The binder covers a largely helical, hydrophobic surface, edged by loops and a few charged side chains, on a glucoamylase from Streptosporangiaceae.

Target sequence, possibly a single domain of the enzyme: MAVGPRSSRGGPGVGGPGGQGHLRKWLGSDAVDGSLLACVEPFGLYPAGHPVGEATVAEVERQLARDGGVYRYLDDTFYGGGRWLLLAGFLGWNHARAGRRAEAGRYLEWMAAQATPAGDLPEQVSDLLLAPERRQEWLDRWGPVATPLLWSHGMYLILADELGVTA

Starting sequence of the 88-residue minibinder: MKEKVKIFLKKFVELFKEELKKNKDNPPIIEEDVEEAKNTDGYDKLVKKYFEKAKKILKKKPNVEAPFLLFPIIFIVIVYNRIIKRRK

The binder's helices 1 and 4 lie against the target helix running from L150 to E162. Every structure and binding effect here is computed, not measured. Each variant is compared with its parent sequence, the best design so far. Residues belong to the binder unless marked as the target's.

## Variant 1

What does F8Y/F12L/E65K/F68Y do? F8 nestles among target A112, A115, G119, L121, H153 and Y156, and F12 covers target L150, H153, G154 and L157. F68 meets target W151, while E65 has no lasting partner.

It scores far below the start, and no reliable complex is modelled. Disturbing the two helix 1 phenylalanines is a plausible cause.

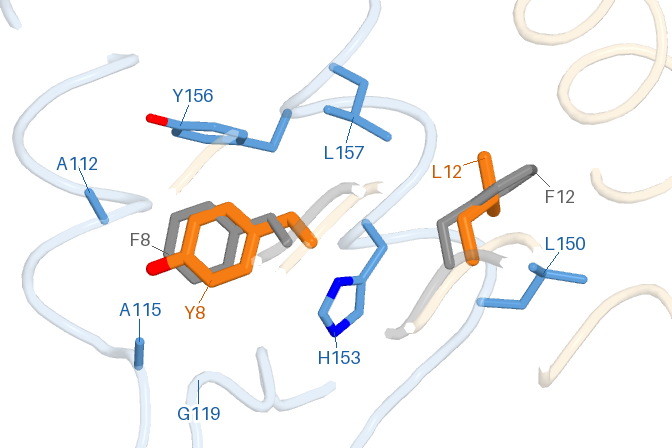
F8Y/F12L near target A112, H153 and L157, with old side chains gray, new ones orange and target residues blue. Here and below, any dashes link polar atoms that lie close in one sampled model; the discussion ignores those that don't recur across predictions.

## Variant 2

How does F51Y/E65N/F71L/F75I fare? On helix 4, F71 contacts target F43 and F90, and F75 contacts target L86, F90 and I158. F51, on helix 3, meets target F43; loop residue E65 is free.

Predicted binding is improved, and this becomes the parent sequence. The binder shifts: I75 settles against target W151, G154 and I158, L71 keeps target F90, and Y51 and N65 lack steady partners. Smaller hydrophobic side chains may seat helix 4 better, though no mutation is isolated.

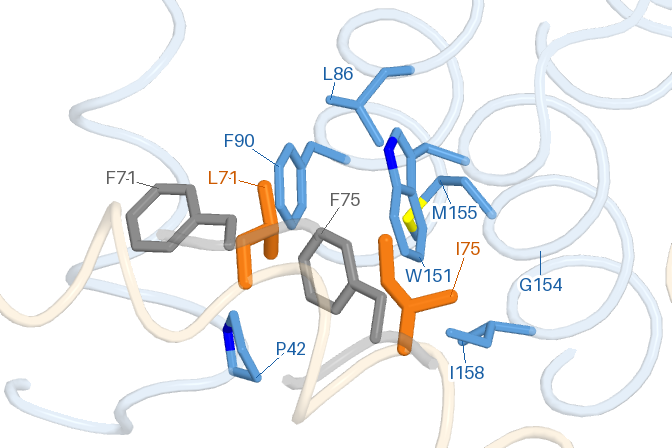
F75I/F71L beside target F90, W151, G154 and I158.

## Variant 3

What follows from L46V/Y51F/L58I/F68D? The first three sites, on helix 3, make no lasting target contact; F68, early in helix 4, now rests on target S35.

The variant ranks far higher and becomes the parent sequence. D68 lies against target L23 and hydrogen-bonds to its backbone, while the helix 3 sites stay unengaged. A carboxylate can accept a backbone NH bond, which may explain the gain, but changes within the binder could also contribute.

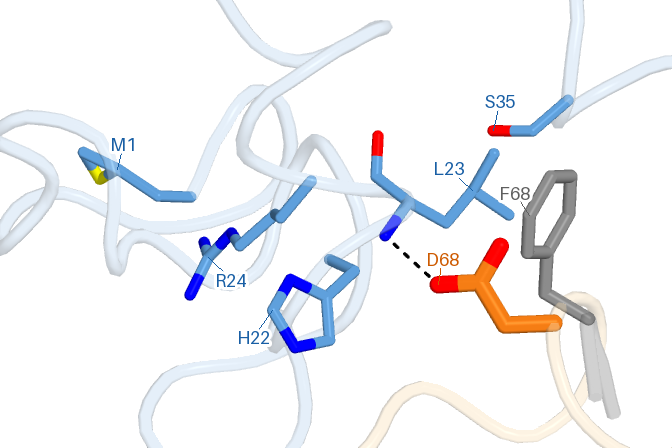
F68D near target H22, L23, R24 and S35.

## Variant 4

Where does F8W/K11R/F12L/I74L rank? F8 and F12 flank target H153, K11 forms a salt bridge with target D120, and I74 contacts target P42 and F43.

It ranks far lower, with no dependable placement on the target. Tryptophan may crowd the pocket around position 8 while leucine underfills the adjacent site.

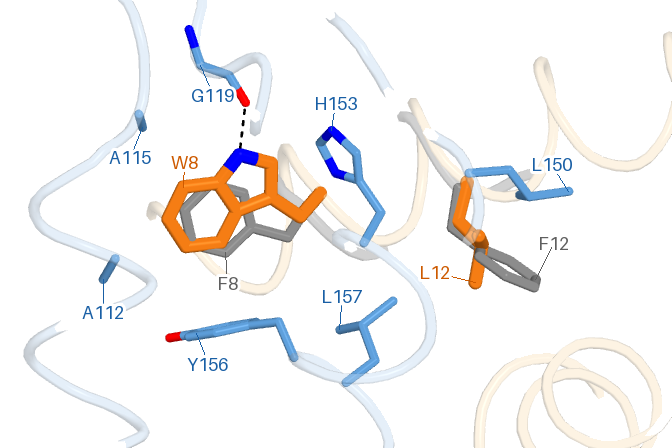
F8W/F12L among target A115, H153, Y156 and L157.

## Variant 5

What happens with V5L/E19P/N63S/V64N? V5 touches target T166; E19 in helix 1 and loop residues N63 and V64 have no steady partners.

Predicted binding is greatly reduced. L5 adds target Y156, but I75 loses target W151. Proline, lacking a backbone NH, may distort helix 1.

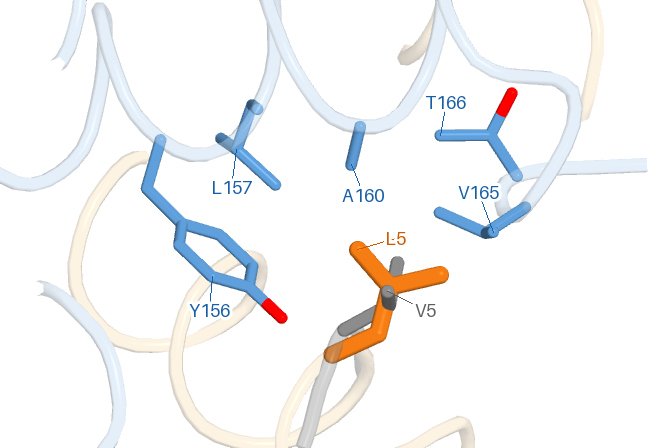
V5L beside target Y156, V165 and T166.

## Variant 6

How does F12Y/F16Y/P62L/V79E compare? F12 and helix 4's V79 share target L157, F16 grazes target L150, and loop residue P62 is free.

It scores far below the parent sequence, and the binder cannot be placed reliably. Burying a hydroxyl and a charge against a nonpolar surface is probably costly.

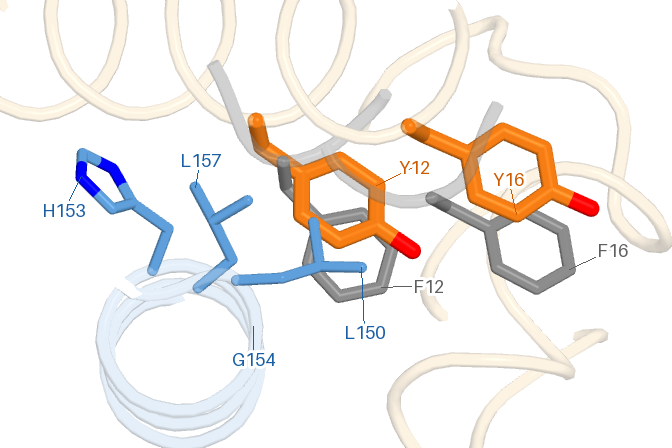
F12Y/F16Y near target L150, H153, G154 and L157.

## Variant 7

What is the effect of M1G/V5I/F12L/I76L? M1 contacts target L108 and V165, V5 target T166, F12 the central target helix, and I76 target W151.

This is expected to be a much weaker binder. L12 keeps the same partners and I5 gains some, but G1 and L76 disengage, and I75 and V79 lose contacts. A looser helix 4 may be responsible.

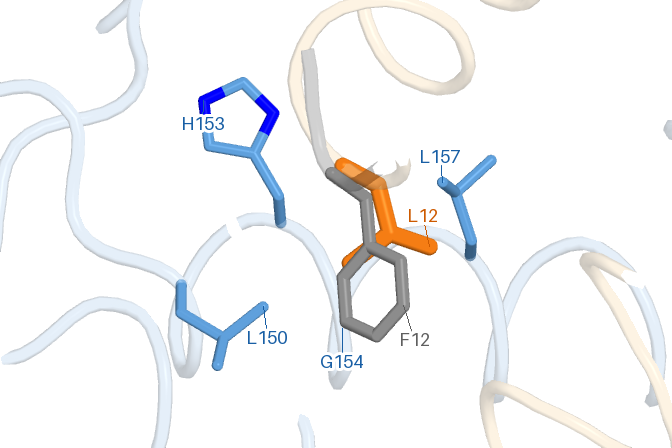
F12L against target L150, H153, G154 and L157.

## Variant 8

What does F16Y/V79P/R86Q/R87Q change? F16 brushes target L150 and V79 contacts target L157. Both arginines hydrogen-bond to target T166, and R86 pairs with target D161.

The variant ranks far lower. Y16 still brushes its partner and P79 contacts target L157 and I158, but the glutamines only graze target T166. Lost polar bonds and a proline within helix 4 are both plausible causes.

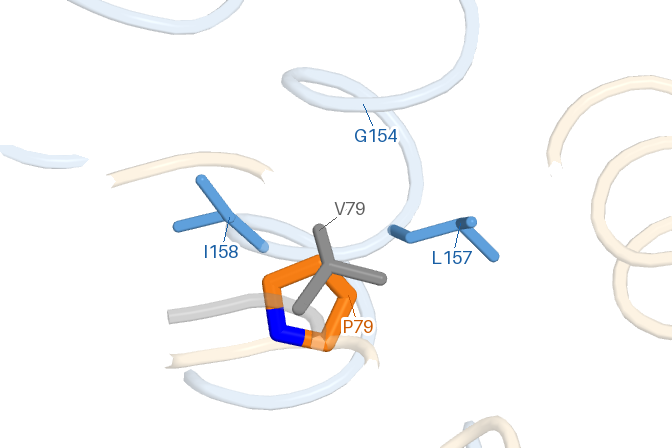
V79P beside target G154, L157 and I158.

## Variant 9

How does E19M/P62A/V64A/A66V score? These sites, in helix 1, the loop and the start of helix 4, have no lasting target partners.

It scores far below the parent sequence. M19 skims target L150 and W151, and V66 skims target F43. The contacts do not explain the drop.

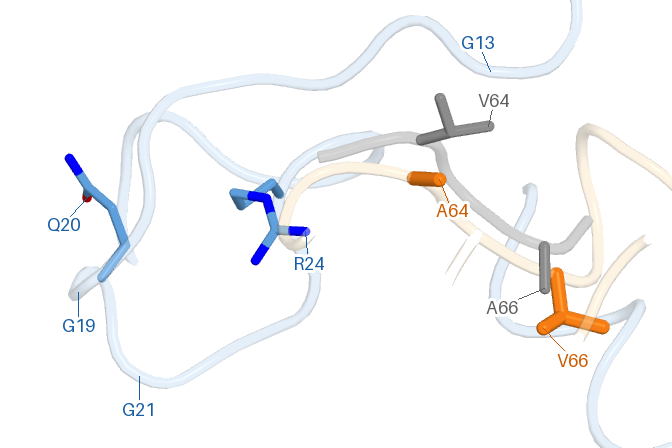
A66V/V64A near target G19, Q20, G21 and R24.

## Variant 10

What comes of K4Y/N65D/L70Y/V79Q? K4 grazes target A112 and Y156, and N65 target L23. L70 rests on target F43, and V79 on target L157.

Predicted binding is sharply reduced. Both tyrosines find partners and D65 brushes target P17 and R72, but Q79 disengages, and P72 and I75 lose target W151. Polar glutamine may suit the hydrophobic patch poorly.

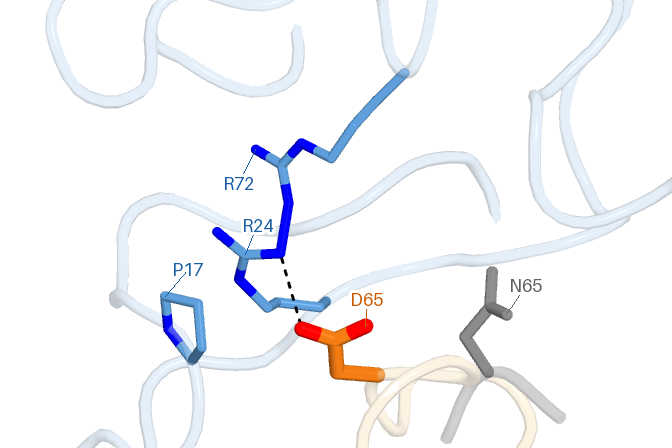
N65D near target P17, R24 and R72, with the old binder superimposed on the new pose.

## Variant 11

Where does V5T/D68I/R82K/R87H land? V5 and R87 contact target T166, D68 bonds to the backbone of target L23, and R82 pairs with target E162 despite nearby target R97.

It ranks far lower. T5 hydrogen-bonds to target Y156 and H87 keeps its backbone bond, but I68 moves to target S35 and K82 merely grazes target D161. Losing the D68 bond and R82 salt bridge probably outweighs the gain.

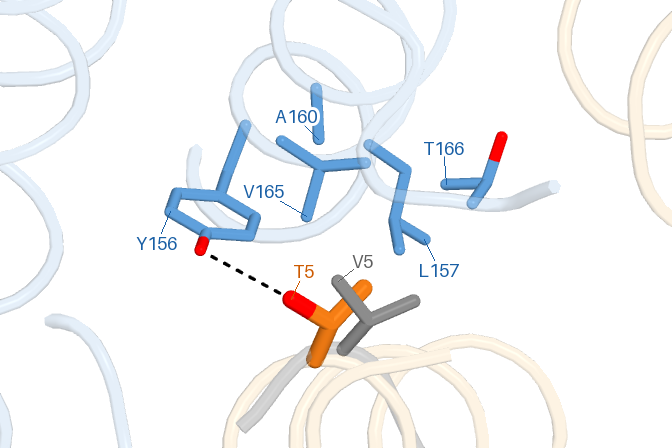
V5T beside target Y156, V165 and T166.

## Variant 12

How does K2R/F16L/A66N/R87Y perform? K2 skims target V165 and A167, F16 skims target L150, A66 is free, and R87 bonds to the backbone of target T166.

It is expected to be a far weaker binder. Yet R2 bonds to the backbone of target A167, L16 settles on target L150, and Y87 retains its bond. These contacts leave the result unexplained.

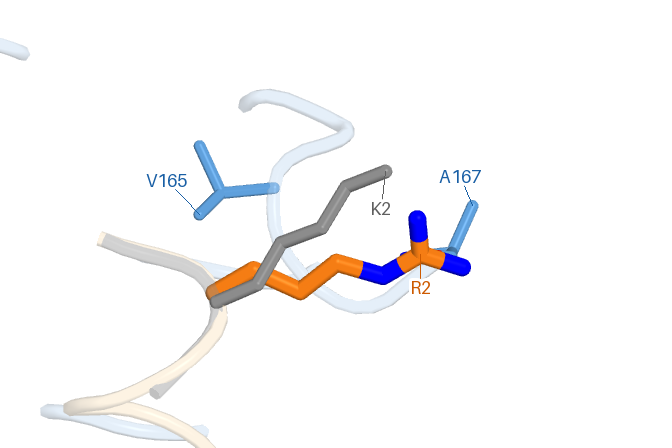
K2R near target V165 and A167.

## Variant 13

What results from F12Y/N65R/V79R/I83A? F12, V79 and I83 all contact target L157, while N65 brushes target L23.

Predicted binding is greatly reduced. Y12 keeps its partners and R65 grazes target R72, but R79 and A83 disengage, and helix 4 loses contacts with target F90 and W151. Its hydrophobic face probably tolerates neither charge nor trimming well here.

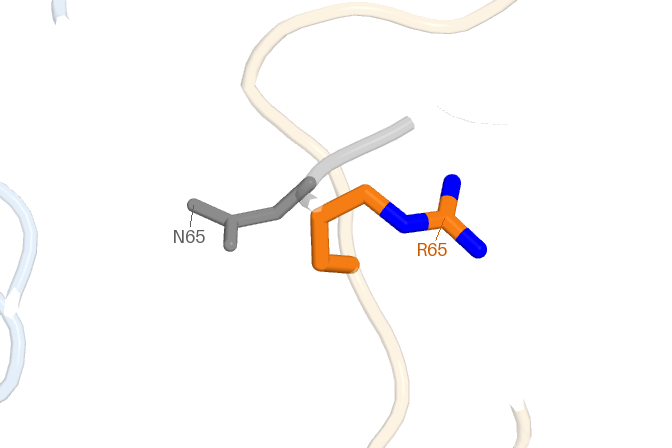
N65R, with the old binder overlaid on the new pose and no target residue close enough to draw.

## Variant 14

What does E19V/N65L/A66N/D68Y do? E19 and A66 are free, N65 grazes target L23, and D68 bonds to that residue's backbone.

It scores far below the parent sequence. L65 reaches target S35, but Y68 finds no steady partner and I75 loses target W151. As with D68I, the missing backbone bond is a likely contributor.

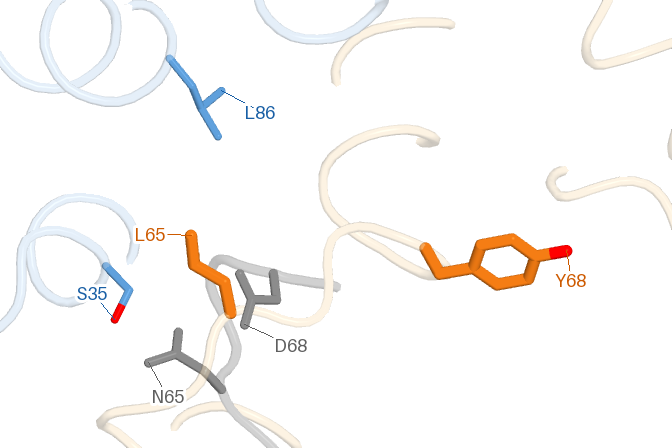
N65L/D68Y near target S35 and L86, with the old binder overlaid on the new pose.

## Variant 15

How does F8H/L15F/A66K/I83L rank? F8 fills its pocket and A66 is free. L15 contacts target P148, L150 and H153, and I83 contacts target L157 and D161.

It ranks much lower. F15 and L83 retain their partners. H8 hydrogen-bonds to target H153 but leaves target A112, A115 and G119, while R86 loses its salt bridge and R87 its backbone bond. Poorer pocket filling may be part of the cost.

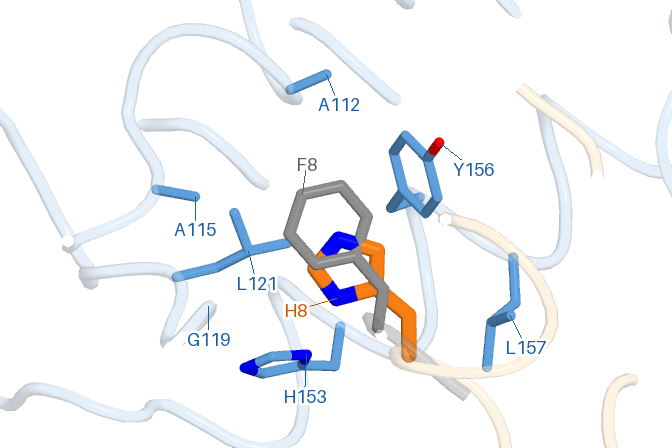
F8H among target A112, A115, L121 and H153.

## Variant 16

What follows from L9M/F12W/I75V/R86A? L9 contacts target L157, F12 and I75 share target G154, and R86 pairs with target D161.

This is expected to be a much weaker binder. M9 keeps its partner, but W12 loses target G154, V75 loses target W151 and M155, and both helix 4 salt bridges disappear. Poorer fit and lost charge pairing may both matter.

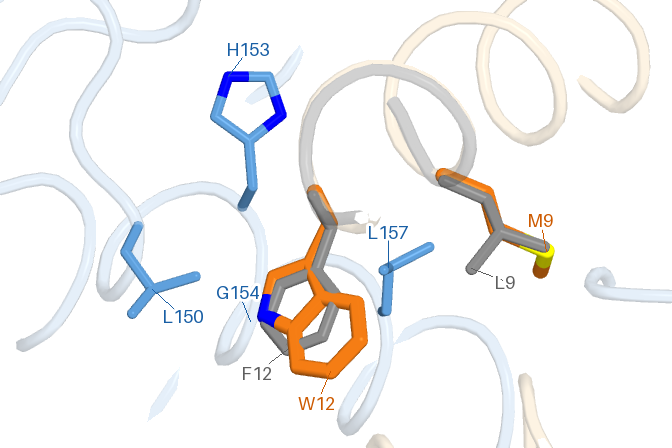
F12W/L9M against target L150, H153, G154 and L157.

## Variant 17

How does K2N/F8A/P62G/L70Y fare? K2 skims the target's C-terminal end, F8 occupies its pocket, P62 is free, and L70 meets target F43.

Predicted binding is strongly reduced. Y70 keeps its partner, but A8 reaches only target Y156 and L157, and I75 loses target W151. A methyl group probably leaves the pocket largely empty.

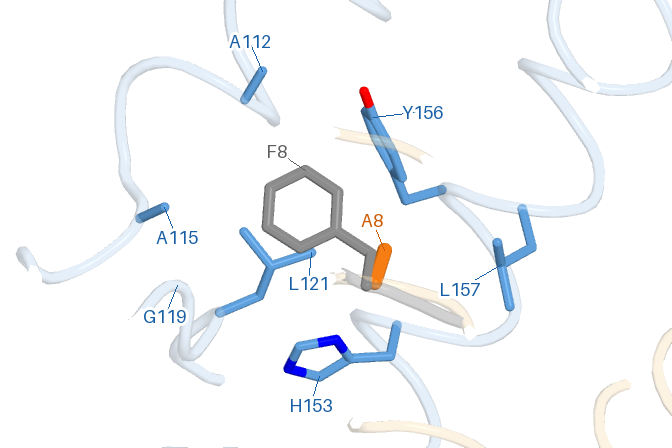
F8A among target A112, L121, H153 and Y156.

## What this target favors

The best design is variant 3, which ranks far higher than the start. It carries L46V/L58I/E65N/F68D/F71L/F75I, with position 51 back to phenylalanine.

Final sequence: MKEKVKIFLKKFVELFKEELKKNKDNPPIIEEDVEEAKNTDGYDKVVKKYFEKAKKIIKKKPNVNAPDLLLPIIIIVIVYNRIIKRRK

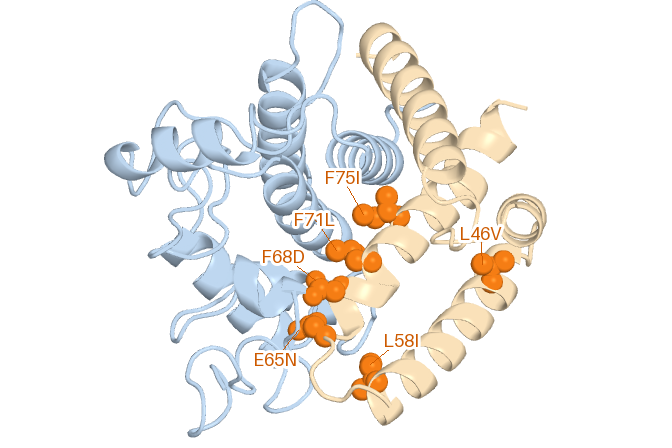
The final complex, with the target pale blue, the binder pale orange and side chains differing from the start as orange spheres.

Because mutations come in groups, preferences at single positions are inferences. On helix 1, the predictions favor phenylalanine at 8, in the pocket by target L121 and Y156, and at 12, over target G154. L15 extends this nonpolar face, and K11 pairs with target D120.

On helix 4, they favor medium-sized aliphatic side chains: L71 by target F90, I75 between target W151 and I158, and V79 and I83 on target L157. Polar bonds secure both ends, with D68 at the backbone of target L23, and R82 and R86 facing target E162 and D161.

The predictions argue against replacing F8 or F12, making position 79 polar, putting proline in mid-helix, or trading D68 for a bulky, uncharged residue. Added contacts at the rim do not appear to compensate for such changes.